Student: The target is a Rieske domain-containing protein.
Target sequence: MWVKVLDSAPKEGTMVKVTADDKNLFVTMNNGTLYAAENRCPHEDIELTLGCLKGNRVKCSLHGYSFDLVTGDSSEEDVDNMLTYPVKQENNEIYIEV
Starting antibody, heavy and light variable chains, each numbered straight along its own sequence: VH: EVQLVESGGGLIQPGGSLRLSCVVSGFTFSKYAMSWIRQAPGKGLEWVSVISEDGVAYYADSVKGRFTISRDSSQNTLYLQMNSLRAEDTAVYYCARVYNKFTAWGQGTLVTVSS VL: DIQMTQSPSPLSASVGDRVTITCQASQDIDDFVNWYQQKPGKAPKLLIHDADKLYAGVPSRFSGSGSGTDFTFTISSLQPEDIATYYCQQNFGLQVTFGGGTKVEIK

Predicted starting complex, target first:
């Protein structure tokens, strides 16, 4: 099911916290592509929006582990993947599929 | 043991279509993104496409609009539908696990596009 | 797209030599580089990820270093089974790209 989460896309290079179906998520516009993921670092449960974007990854603020925006894959082999979600823009509005 | 087995390659004329399959075993398929990478004979490696565990697909610019990656978790199978094939698509096509680093690879299937 | 320029290619060395291969990225890509080995007729195999992290089960004679634009892959003592082509790969951008490869031969 597609849920509206924002009236417009985030500014390029920023992460915006959103809620969909009681899930804590974020949306980002990174190098012209929209991504959405669970706003939780798999290692320490800290919000990923407290971290930063580097290339096509989000870096967690606590230990600096990075997670790929396409796949959620962790830079550390023993850390679980970040959960990713389908995201789209229609009529300037942003939707996540939950 | 992790295994990836590609099939569906062959000889095709320019403008034709082929569908490649990659059957996987030895890991939980639904938990991993999957990719296609190709290698033209005697040449280097070129990434083609990735599909996330949730089915979101991304493509190299050279194949956008012509190729479609898909997955079927019930059959542990990754697919690549290749349409409007060109001579420059001639390559060995590998399926690989993940995308940001390719941790496991199949042995490849040869696609030859020739008049 | 981010271009990866790999050198030397080809490379001839003797068993026991220290072998060094470099990749140069067309922009700053942090440490987002992986290295692969491809033996003739075989699929590639991951050796090094994130510039300097040895993948599980890979012999310790293989190593990597670098950040920014300049990256180095080293075989500390070349063995006969290390005859292969080696590729760097960036994953900084959405469009994944590989270096052109370095064929390592025994002279």
């Amino acid at each position: 099911m597609w849920v509206k989460v924002l009236d417009s896309a985030p500014k390029e290079g920023t992460m915006v916290k959103v809620t969909a179906d009681d899930k804590n998520l974020f949306v980002t516009m990174n190098n012209g592509t929209l991504y959405a993921a669970e706003n939780r670092c798999p290692h320490e449960d800290i919000e990923l929006t407290l971290g930063c974007l580097k290339g096509n990854r989000v870096k967690c603020s606590l230990h600096g582990y990075s997670f790929d925006l396409v796949t959620g894959d962790s830079s550390e082999e023993d850390v679980d993947n970040m959960l990713t979600y389908p995201v789209k823009q229609e009529n300037n509005e942003i939707y996540i599929e939950v | 043991e992790v295994q990836l087995v590609e099939s569906g390659g062959g000889l095709i004329q320019p403008g034709g279509s082929l569908r490649l399959s990659c059957v996987v075993s030895g890991f939980t398929f639904s938990k991993y993104a999957m990719s296609w990478i190709r290698q033209a004979p005697g040449k280097g490696l070129e990434w083609v496409s990735v599909i996330s565990e949730d089915g979101v697909a991304y493509y190299a610019d050279s194949v956008k609009g012509r190729f479609t990656i898909s997955r079927d978790s019930s059959q542990n199978t990754l697919y690549l539908q290749m349409n409007s094939l060109r001579a420059e698509d001639t390559a060995v096509y590998y399926c690989a696990r993940v995308y940001n680093k390719f941790t496991a690879w199949g042995q490849g299937t040869l696609v030859t596009v020739s008049s | 797209d981010i271009q990866m320029t790999q050198s030397p290619s080809p490379l001839s060395a003797s068993v026991g030599d220290r072998v060094t291969i470099t990749c140069q990225a067309s922009q700053d890509i942090d440490d987002f580089v992986n290295w692969y080995q491809q033996k003739p007729g075989k699929a590639p195999k991951l050796l090094i990820h994130d510039a300097d992290k040895l993948y599980a089960g890979v012999p310790s004679r293989f190593s990597g270093s670098g950040s920014g634009t300049d990256f180095t892959f080293t075989i500390s003592s070349l063995q006969p089974e290390d005859i292969a082509t080696y590729y760097c790969q960036q994953n900084f951008g959405l469009q994944v790209t590989f270096g052109g490869g370095t064929k390592v031969e025994i002279k």
Every structure here, and every rise, fall or tie in binding, is a computed estimate, not a measurement.

Student: Take light-chain Phe32 in CDR-L1, whose ring packs against the target's Lys54 and Arg57. Say we engineered Phe32Leu into the binder. Gain, loss, or no real change in binding?

Tutor: Loss, and a large one by prediction, so the parent stays as it was. Leu32 has no confidently modelled position, so its contacts can't be read. Leucine is smaller and lacks the aromatic ring, which may leave the long side chains of target Lys54 and Arg57 with less to rest on.

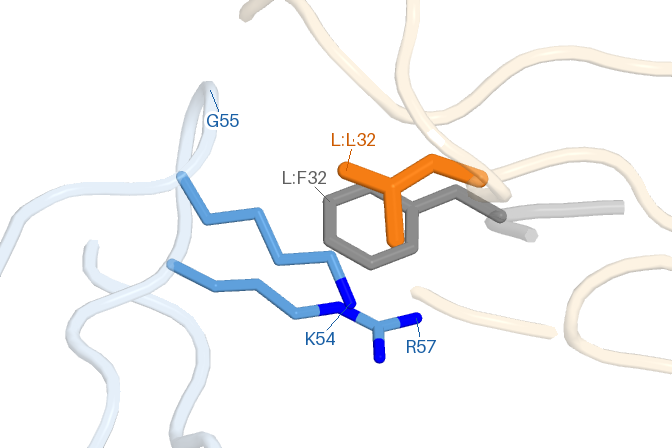
Light-chain Phe32Leu, with the old side chain in gray, the new one in orange, and the target's Lys54, Gly55 and Arg57 in blue. The close-ups each come from a single predicted structure, whose polar contacts are dashed; some don't hold up in repeat predictions, and the text doesn't count them.

Student: Heavy-chain Asp54, in CDR-H2, only grazes target Thr84 and Tyr85. What does Asp54Asn do to the binder's affinity for the target?

Tutor: It raises it by a wide predicted margin, and this mutant becomes the parent. Asn54 hydrogen-bonds to the backbone of target Thr84 and packs against Pro86. Elsewhere, heavy-chain Val50 now packs on target Val70, and heavy-chain Asn100 hydrogen-bonds to Thr71. A likely reason is that a neutral amide suits this spot better than a negative charge.

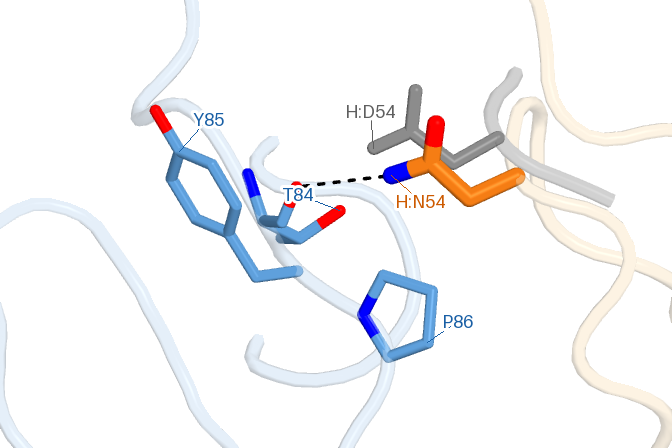
Heavy-chain Asp54Asn beside the target's Thr84, Tyr85 and Pro86.

Student: Back to light-chain Phe32, now with heavy-chain Asn54 in place. In this parent the ring packs on target Lys54, Arg57 and Lys59. Is the Phe32Leu variant worse at binding the target than the parent?

Tutor: No, it is predicted to be better, by a plain margin, and it is carried forward. Yet Leu32 merely brushes Arg57. Heavy-chain Tyr58 gains packing on target Thr33, while heavy-chain Ala33, Val50 and Val98 lose theirs on Thr71, Val70 and Asp73. The contacts don't explain the improvement. The same substitution looked poor beside Asp54, so its predicted effect depends on the background.

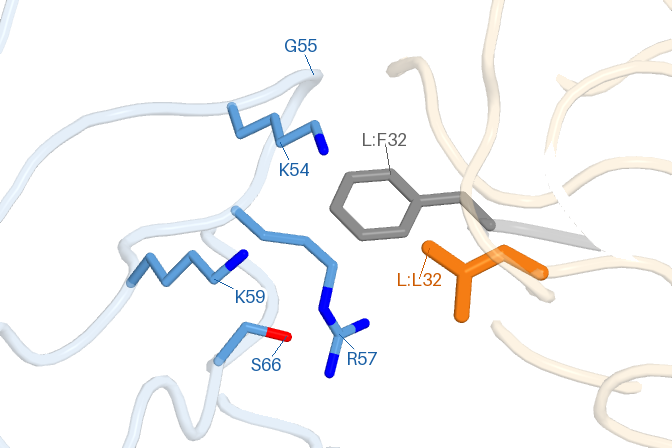
Light-chain Phe32Leu in the Asn54 background, beside the target's Lys54, Gly55, Arg57, Lys59 and Ser66.

Student: Heavy-chain Glu53, also in CDR-H2, has no steady contact with the target. Say we engineered Glu53Phe into the binder. Gain, loss, or no real change in binding?

Tutor: A loss, plain rather than large, in the predictions; the parent stays. Phe53 does find partners, packing on target Asn81, Met82 and Leu83. But the whole pose shifts: heavy-chain Asn54 leaves Pro86, Tyr58 leaves Thr33, and Asn100 drops its hydrogen bond to Thr71. Perhaps the new hydrophobic contact doesn't repay those losses.

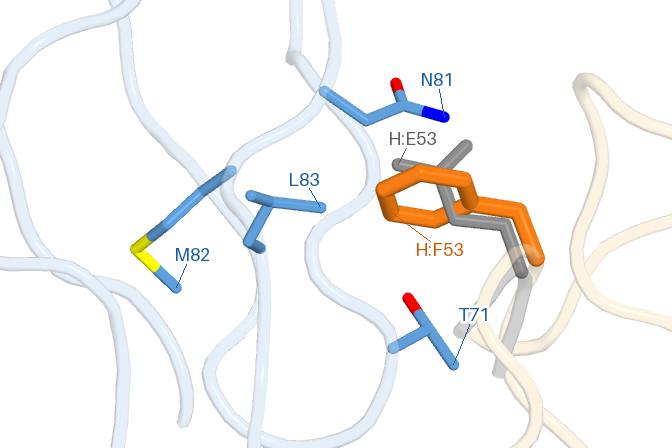
Heavy-chain Glu53Phe near the target's Thr71, Asn81, Met82 and Leu83, with the old binder laid onto the new pose.

Student: Heavy-chain Asn100, in CDR-H3, hydrogen-bonds to target Asp68 and Thr71 and packs on Asp68 and Asp73. What does Asn100Tyr do to the binder's affinity for the target?

Tutor: It lowers it, by a large predicted margin, so Asn100 is kept. Tyr100 packs on target Arg57 and Ser75 instead, and the pose shifts. Heavy-chain Asn54 and Tyr58 lose their packing on Pro86 and Thr33. Tyrosine is probably too bulky to replace a small amide that was hydrogen-bonding here.

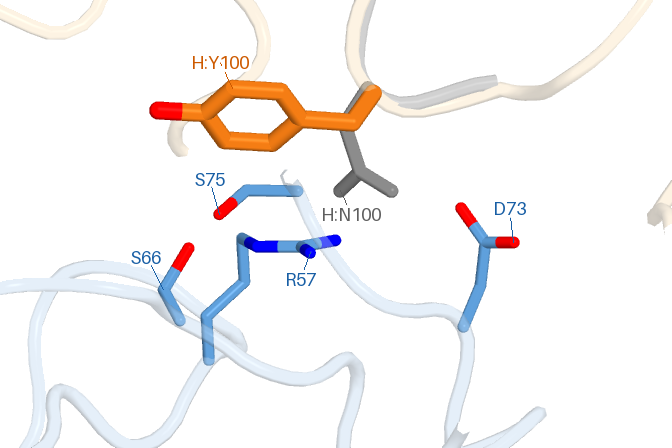
Heavy-chain Asn100Tyr near the target's Arg57, Ser66, Asp73 and Ser75, with the old binder laid onto the new pose.

Student: Now four substitutions at once: heavy-chain Asn54Ala with light-chain Phe92Gly, Leu94Ser and Gln95Ser, the last three in CDR-L3. In the parent, Asn54 holds the Thr84 backbone and packs on Pro86. Phe92 packs on target Lys54 and Gly55, and its backbone bonds to that of Asn56. Leu94 grazes Thr33, Tyr35, Asn56 and Val70, and Gln95 touches nothing steadily. Is this variant worse at binding the target than the parent?

Tutor: Yes, it is much worse by prediction, and none of the four is kept. No new side chain has a confident position. All four are smaller, so lost contact surface is a fair guess, but this mutant can't say which substitution matters most.

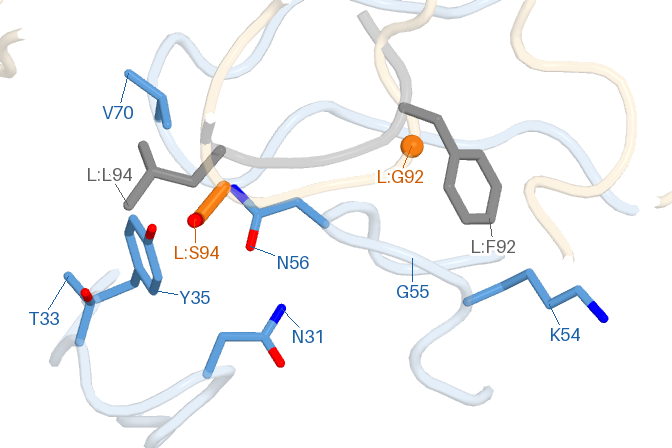
Light-chain Phe92Gly and Leu94Ser beside the target's Asn31, Thr33, Tyr35, Lys54, Gly55, Asn56 and Val70.

Student: Heavy-chain Tyr99, in CDR-H3, packs on target Val70 and Thr71. Say we engineered Tyr99Arg into the binder together with light-chain Asp28Asn, Leu32Met and Leu94Met. Asp28 grazes Lys54, Leu32 grazes Arg57, and Leu94 is as before. Gain, loss, or no real change in binding?

Tutor: Loss, of plain size in the predictions, and the parent stands. Arg99 hydrogen-bonds to Asn81 and to the backbones of Glu76 and Val79. Met32 packs on Arg57 and Met94 on Val70, while Asn28 has no steady contact. Against that, heavy-chain Asn54 loses Pro86 and Asn100 loses its bond to Thr71. With four changes together, the cause can't be assigned.

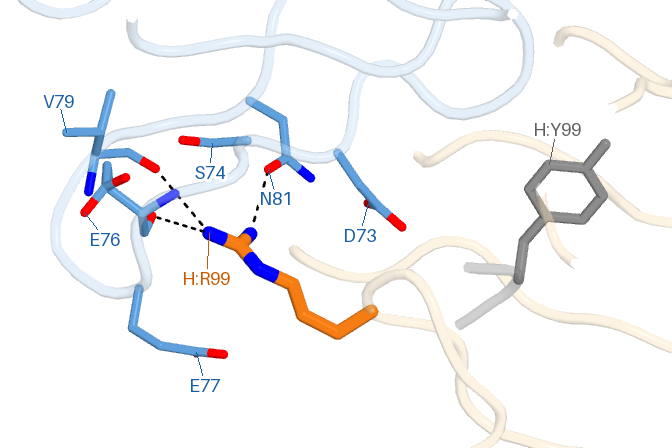
Heavy-chain Tyr99Arg near the target's Asp73, Ser74, Glu76, Glu77, Val79 and Asn81, with the old binder laid onto the new pose.

Student: Another foursome: heavy-chain Glu53Arg, Asn54Asp and Val98Thr, plus light-chain Leu32Glu. Glu53 and Val98 have no steady contact, Asn54 has its Thr84 and Pro86 contacts, and Leu32 grazes Arg57. What does this set do to the binder's affinity for the target?

Tutor: It lowers it, and the predicted drop is large, so nothing carries over. Arg53 packs on target Asn81. Asp54 still hydrogen-bonds to Thr84 but loses Pro86. Thr98 only grazes Asp73, and Glu32 only grazes Arg57, despite their opposite charges. Going back to aspartate at 54 may hurt, given the earlier gain from asparagine, but this mutant doesn't isolate it.

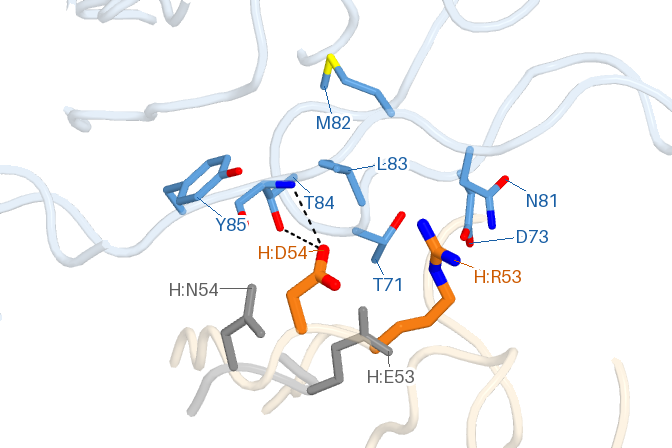
Heavy-chain Asn54Asp and Glu53Arg beside the target's Thr71, Asp73, Asn81, Met82, Leu83, Thr84 and Tyr85.

Student: Heavy-chain Tyr58, in CDR-H2, packs on target Thr33, Tyr35 and Val70. Is the Tyr58Trp variant worse at binding the target than the parent?

Tutor: Yes, far worse in the predictions, and Tyr58 stays. That is surprising locally: Trp58 keeps all three contacts and adds a hydrogen bond to the backbone of Val70. But the pose shifts. Heavy-chain Asn54 loses Pro86, Asn100 loses its bond to Thr71, and light-chain Phe92 loses Lys54. The larger ring may push the binder out of register with those partners.

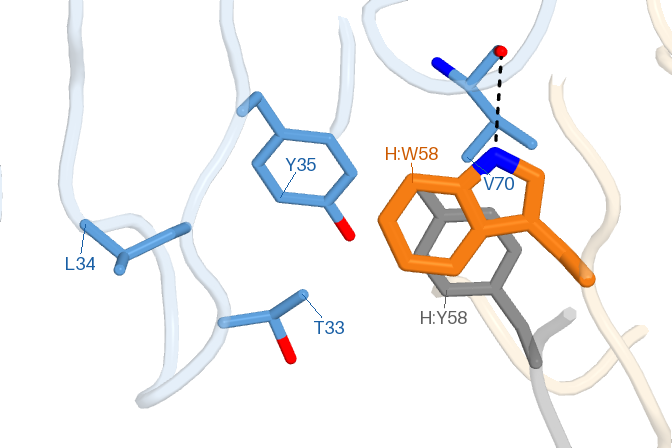
Heavy-chain Tyr58Trp beside the target's Thr33, Leu34, Tyr35 and Val70.

Student: Light-chain Leu94 still only skims target Thr33, Tyr35, Asn56 and Val70. Say we engineered Leu94Asn into the binder. Gain, loss, or no real change in binding?

Tutor: Loss, a large one as modelled, so leucine remains. Asn94 looks well placed, with hydrogen bonds to Thr33 and to the backbone of Asn31. The same three contacts vanish elsewhere: heavy-chain Asn54 on Pro86, Asn100 to Thr71, and light-chain Phe92 on Lys54. Those losses may outweigh the new bonds, though the contacts alone don't settle it.

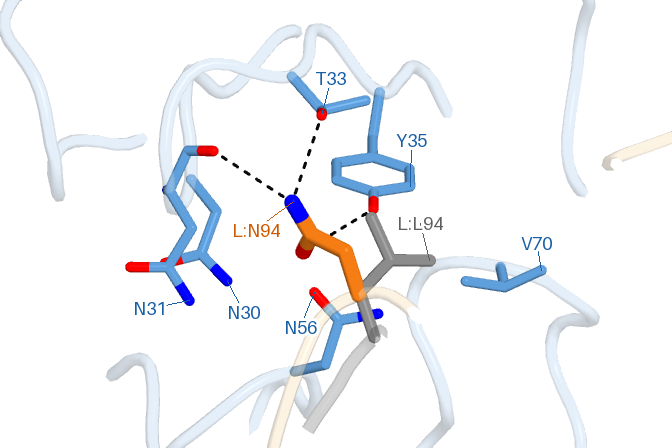
Light-chain Leu94Asn beside the target's Asn30, Asn31, Thr33, Tyr35, Asn56 and Val70.

Student: Light-chain Phe92 packs on target Lys54 and Gly55, with its backbone bonded to that of Asn56. What does Phe92Gln do to the binder's affinity for the target?

Tutor: It lowers it sharply, according to the predictions, and Phe92 is retained. Gln92 keeps Gly55 and the backbone bond to Asn56, but the packing on Lys54 is gone. The likely cost is the large hydrophobic ring.

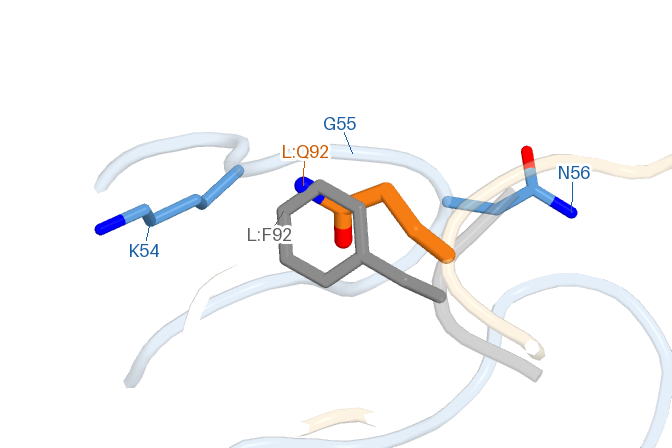
Light-chain Phe92Gln beside the target's Lys54, Gly55 and Asn56.

Student: What about trimming heavy-chain Asn100, with its hydrogen bonds to target Asp68 and Thr71 and its packing on Asp68 and Asp73? Is the Asn100Ala variant worse at binding the target than the parent?

Tutor: Yes, it is predicted to be worse, by a plain margin, and the parent is unchanged. Ala100 still packs on both aspartates but can't make the side-chain hydrogen bonds, which is probably the main cost. Heavy-chain Ala33, Val98 and Tyr99 gain packing on Thr71, Asp73 and Asp68, without making up the difference.

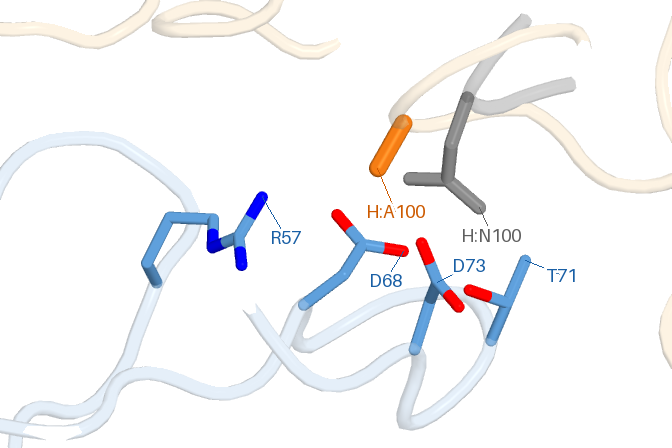
Heavy-chain Asn100Ala beside the target's Arg57, Asp68, Thr71 and Asp73.

Student: Light-chain Phe92 again, with the same contacts to target Lys54, Gly55 and Asn56, but this time keeping a ring. Say we engineered Phe92His into the binder. Gain, loss, or no real change in binding?

Tutor: Loss, again large by prediction, and phenylalanine stays. Like glutamine, His92 keeps Gly55 and the backbone bond to Asn56 but loses Lys54. Histidine is aromatic but smaller and more polar, so a ring alone seems not to be enough.

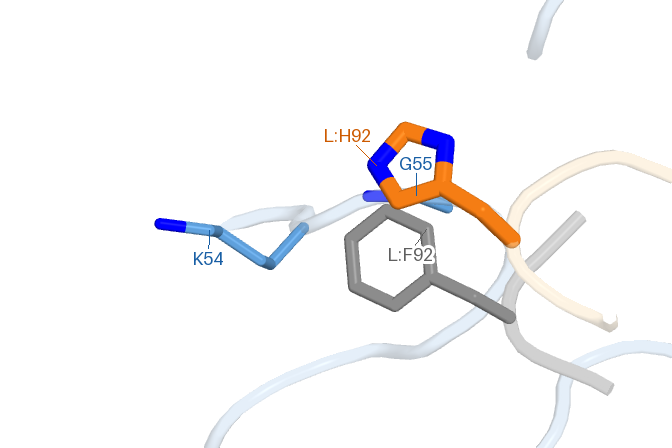
Light-chain Phe92His beside the target's Lys54 and Gly55.

Student: Now combine heavy-chain Glu53Phe, Tyr58Trp and Tyr99Lys with light-chain Leu94Asn. Glu53 has no steady contact, Tyr58 packs on target Thr33, Tyr35 and Val70, Tyr99 packs on Val70 and Thr71, and Leu94 grazes its neighbours. What does the set do to the binder's affinity for the target?

Tutor: It raises it, by a plain predicted margin, and all four substitutions enter the parent. Phe53 packs on Asn81, Met82 and Leu83. Trp58 keeps its packing and bonds to the Val70 backbone. Asn94 hydrogen-bonds to Thr33 and Tyr35. Lys99 packs on Asp73 and Glu77 and hydrogen-bonds to Ser74 and Asn81, where its positive charge plausibly suits the acidic surroundings. The pose shifts, and heavy-chain Ala33, Val50 and Ser52 now pack on Thr71. Three of these substitutions looked harmful alone, so the benefit belongs to the combination.

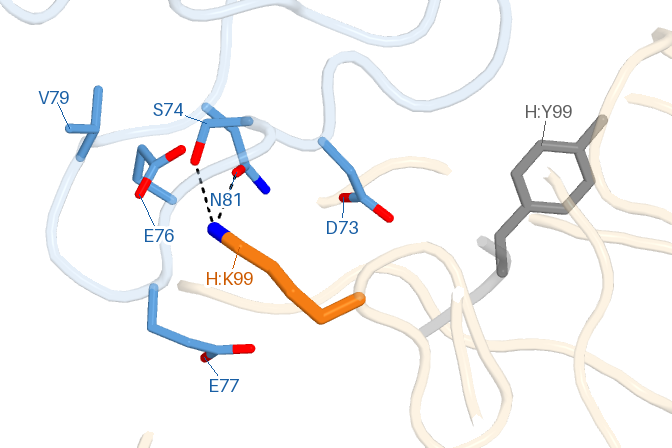
Heavy-chain Tyr99Lys near the target's Asp73, Ser74, Glu76, Glu77, Val79 and Asn81, with the old binder laid onto the new pose.

Student: Heavy-chain Ser52, in CDR-H2, now packs on target Thr71. Is the Ser52Glu variant worse at binding the target than the parent?

Tutor: Yes, much worse as predicted, so Ser52 stays. Glu52 keeps Thr71 and gains a hydrogen bond to Thr84, but neighbouring Phe53 loses Met82 and Asn54 loses Leu83. A longer, charged side chain may be disturbing the loop's hydrophobic contacts.

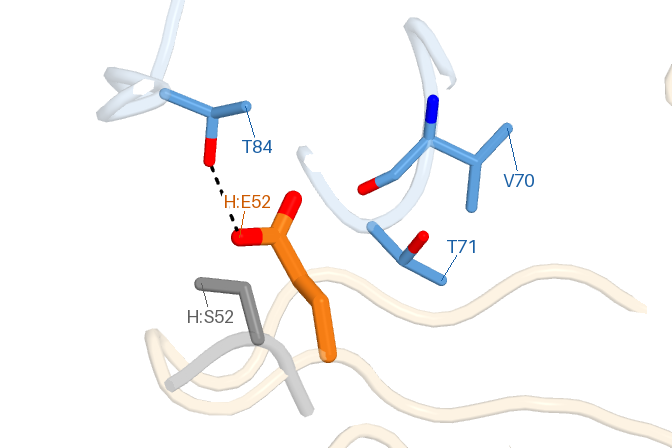
Heavy-chain Ser52Glu beside the target's Val70, Thr71 and Thr84.

Student: That leaves heavy-chain Phe53 packed on target Asn81, Met82 and Leu83. Say we engineered Phe53Gln into the binder. Gain, loss, or no real change in binding?

Tutor: Loss, of plain predicted size, and Phe53 is kept. Gln53 hydrogen-bonds to Asn81 but gives up the packing on Met82 and Leu83. Those are hydrophobic residues, so a polar side chain is likely a poorer match.

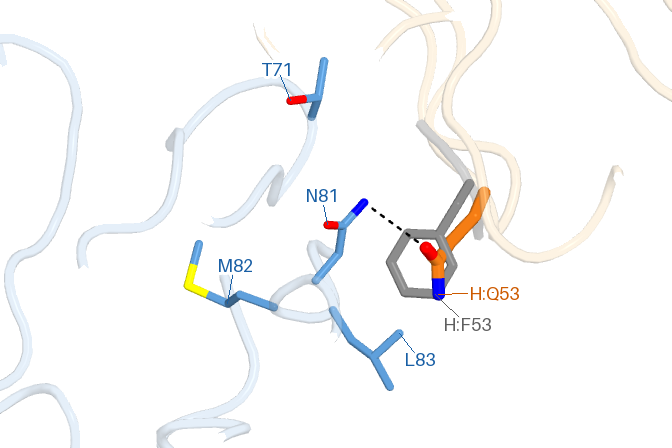
Heavy-chain Phe53Gln beside the target's Thr71, Asn81, Met82 and Leu83.

Student: Heavy-chain Val98, in CDR-H3, only grazes target Asp73. What does Val98Ala do to the binder's affinity for the target?

Tutor: It lowers it, with a large predicted drop, and valine stays. Ala98 grazes Asp73 just as before, so its own contacts explain nothing. Next door, Lys99 gains a salt bridge with Asp68 but loses Glu77 and Asn81, and the Asn100 backbone loses its bond to Asp73. The smaller side chain may let the loop settle differently.

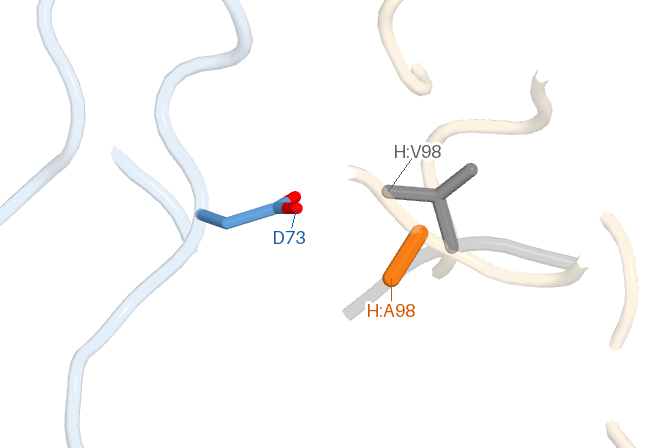
Heavy-chain Val98Ala beside the target's Asp73.

Student: Heavy-chain Ala33, in CDR-H1, packs on target Thr71. Is the Ala33Phe variant worse at binding the target than the parent?

Tutor: Yes, far worse by prediction, and Ala33 remains. Phe33 has no confidently modelled position. The likely problem is size: a bulky ring where a small residue sat close to Thr71.

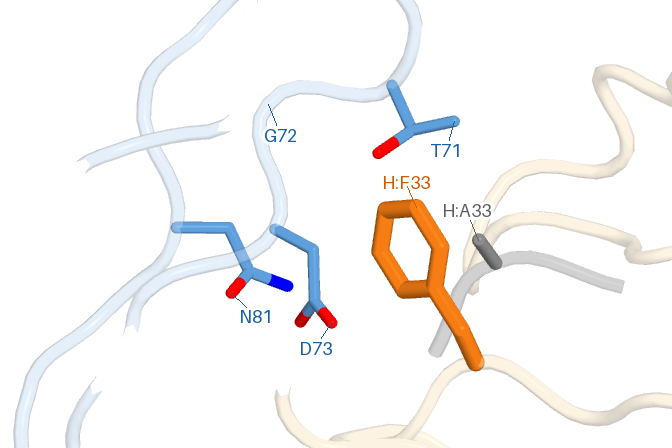
Heavy-chain Ala33Phe beside the target's Thr71, Gly72, Asp73 and Asn81.

Student: So which design comes out on top?

Tutor: The parent from the four-way combination, predicted to bind far better than the start. It carries heavy-chain Glu53Phe, Asp54Asn, Tyr58Trp and Tyr99Lys, and light-chain Phe32Leu and Leu94Asn.
Final antibody, heavy and light variable chains: VH: EVQLVESGGGLIQPGGSLRLSCVVSGFTFSKYAMSWIRQAPGKGLEWVSVISFNGVAWYADSVKGRFTISRDSSQNTLYLQMNSLRAEDTAVYYCARVKNKFTAWGQGTLVTVSS VL: DIQMTQSPSPLSASVGDRVTITCQASQDIDDLVNWYQQKPGKAPKLLIHDADKLYAGVPSRFSGSGSGTDFTFTISSLQPEDIATYYCQQNFGNQVTFGGGTKVEIK

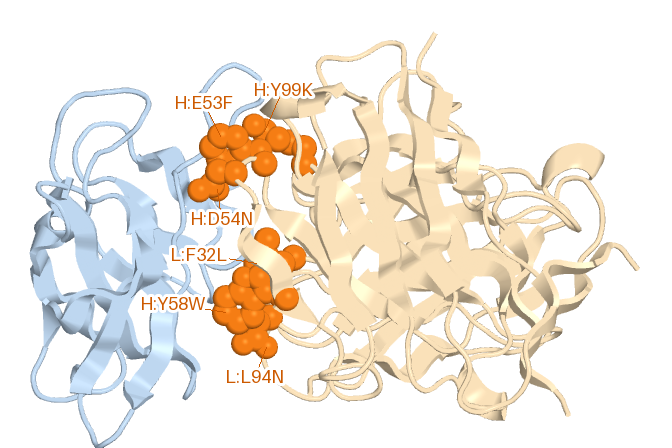
The whole final complex, target in pale blue and binder in pale orange, with the side chains that differ from the start as orange spheres.

Student: What does this target want from a binder?

Tutor: The predictions favor a heavy-chain-led interface. At heavy-chain 54 they favor asparagine, neutral and able to bond to the Thr84 backbone; aspartate there was clearly poorer. At 53 they favor a hydrophobic ring against Met82 and Leu83, but only in the final background, since Phe53 alone looked harmful earlier. At 100 they favor asparagine, with both tyrosine and alanine predicted worse. Positions 33 and 52 call for small residues near Thr71, so avoid bulk at 33 and a long acid at 52. Keep valine at 98, even though its contacts don't show why.

On the light chain, keep phenylalanine at 92, since glutamine and histidine both fell well short. Both 92 and heavy-chain 100 were tested before the final combination, so those lessons are a little less certain for the final design.

Lys99 and Lys101 on the heavy chain sit near target acids, Asp73 and Glu77, where positive charge makes sense. But Lys99, Trp58 and light-chain Asn94 were only favored together, so their separate shares are unknown. Light-chain Leu32 also depended on its background. The broader caution is that a new contact isn't enough if the shift it brings costs contacts elsewhere.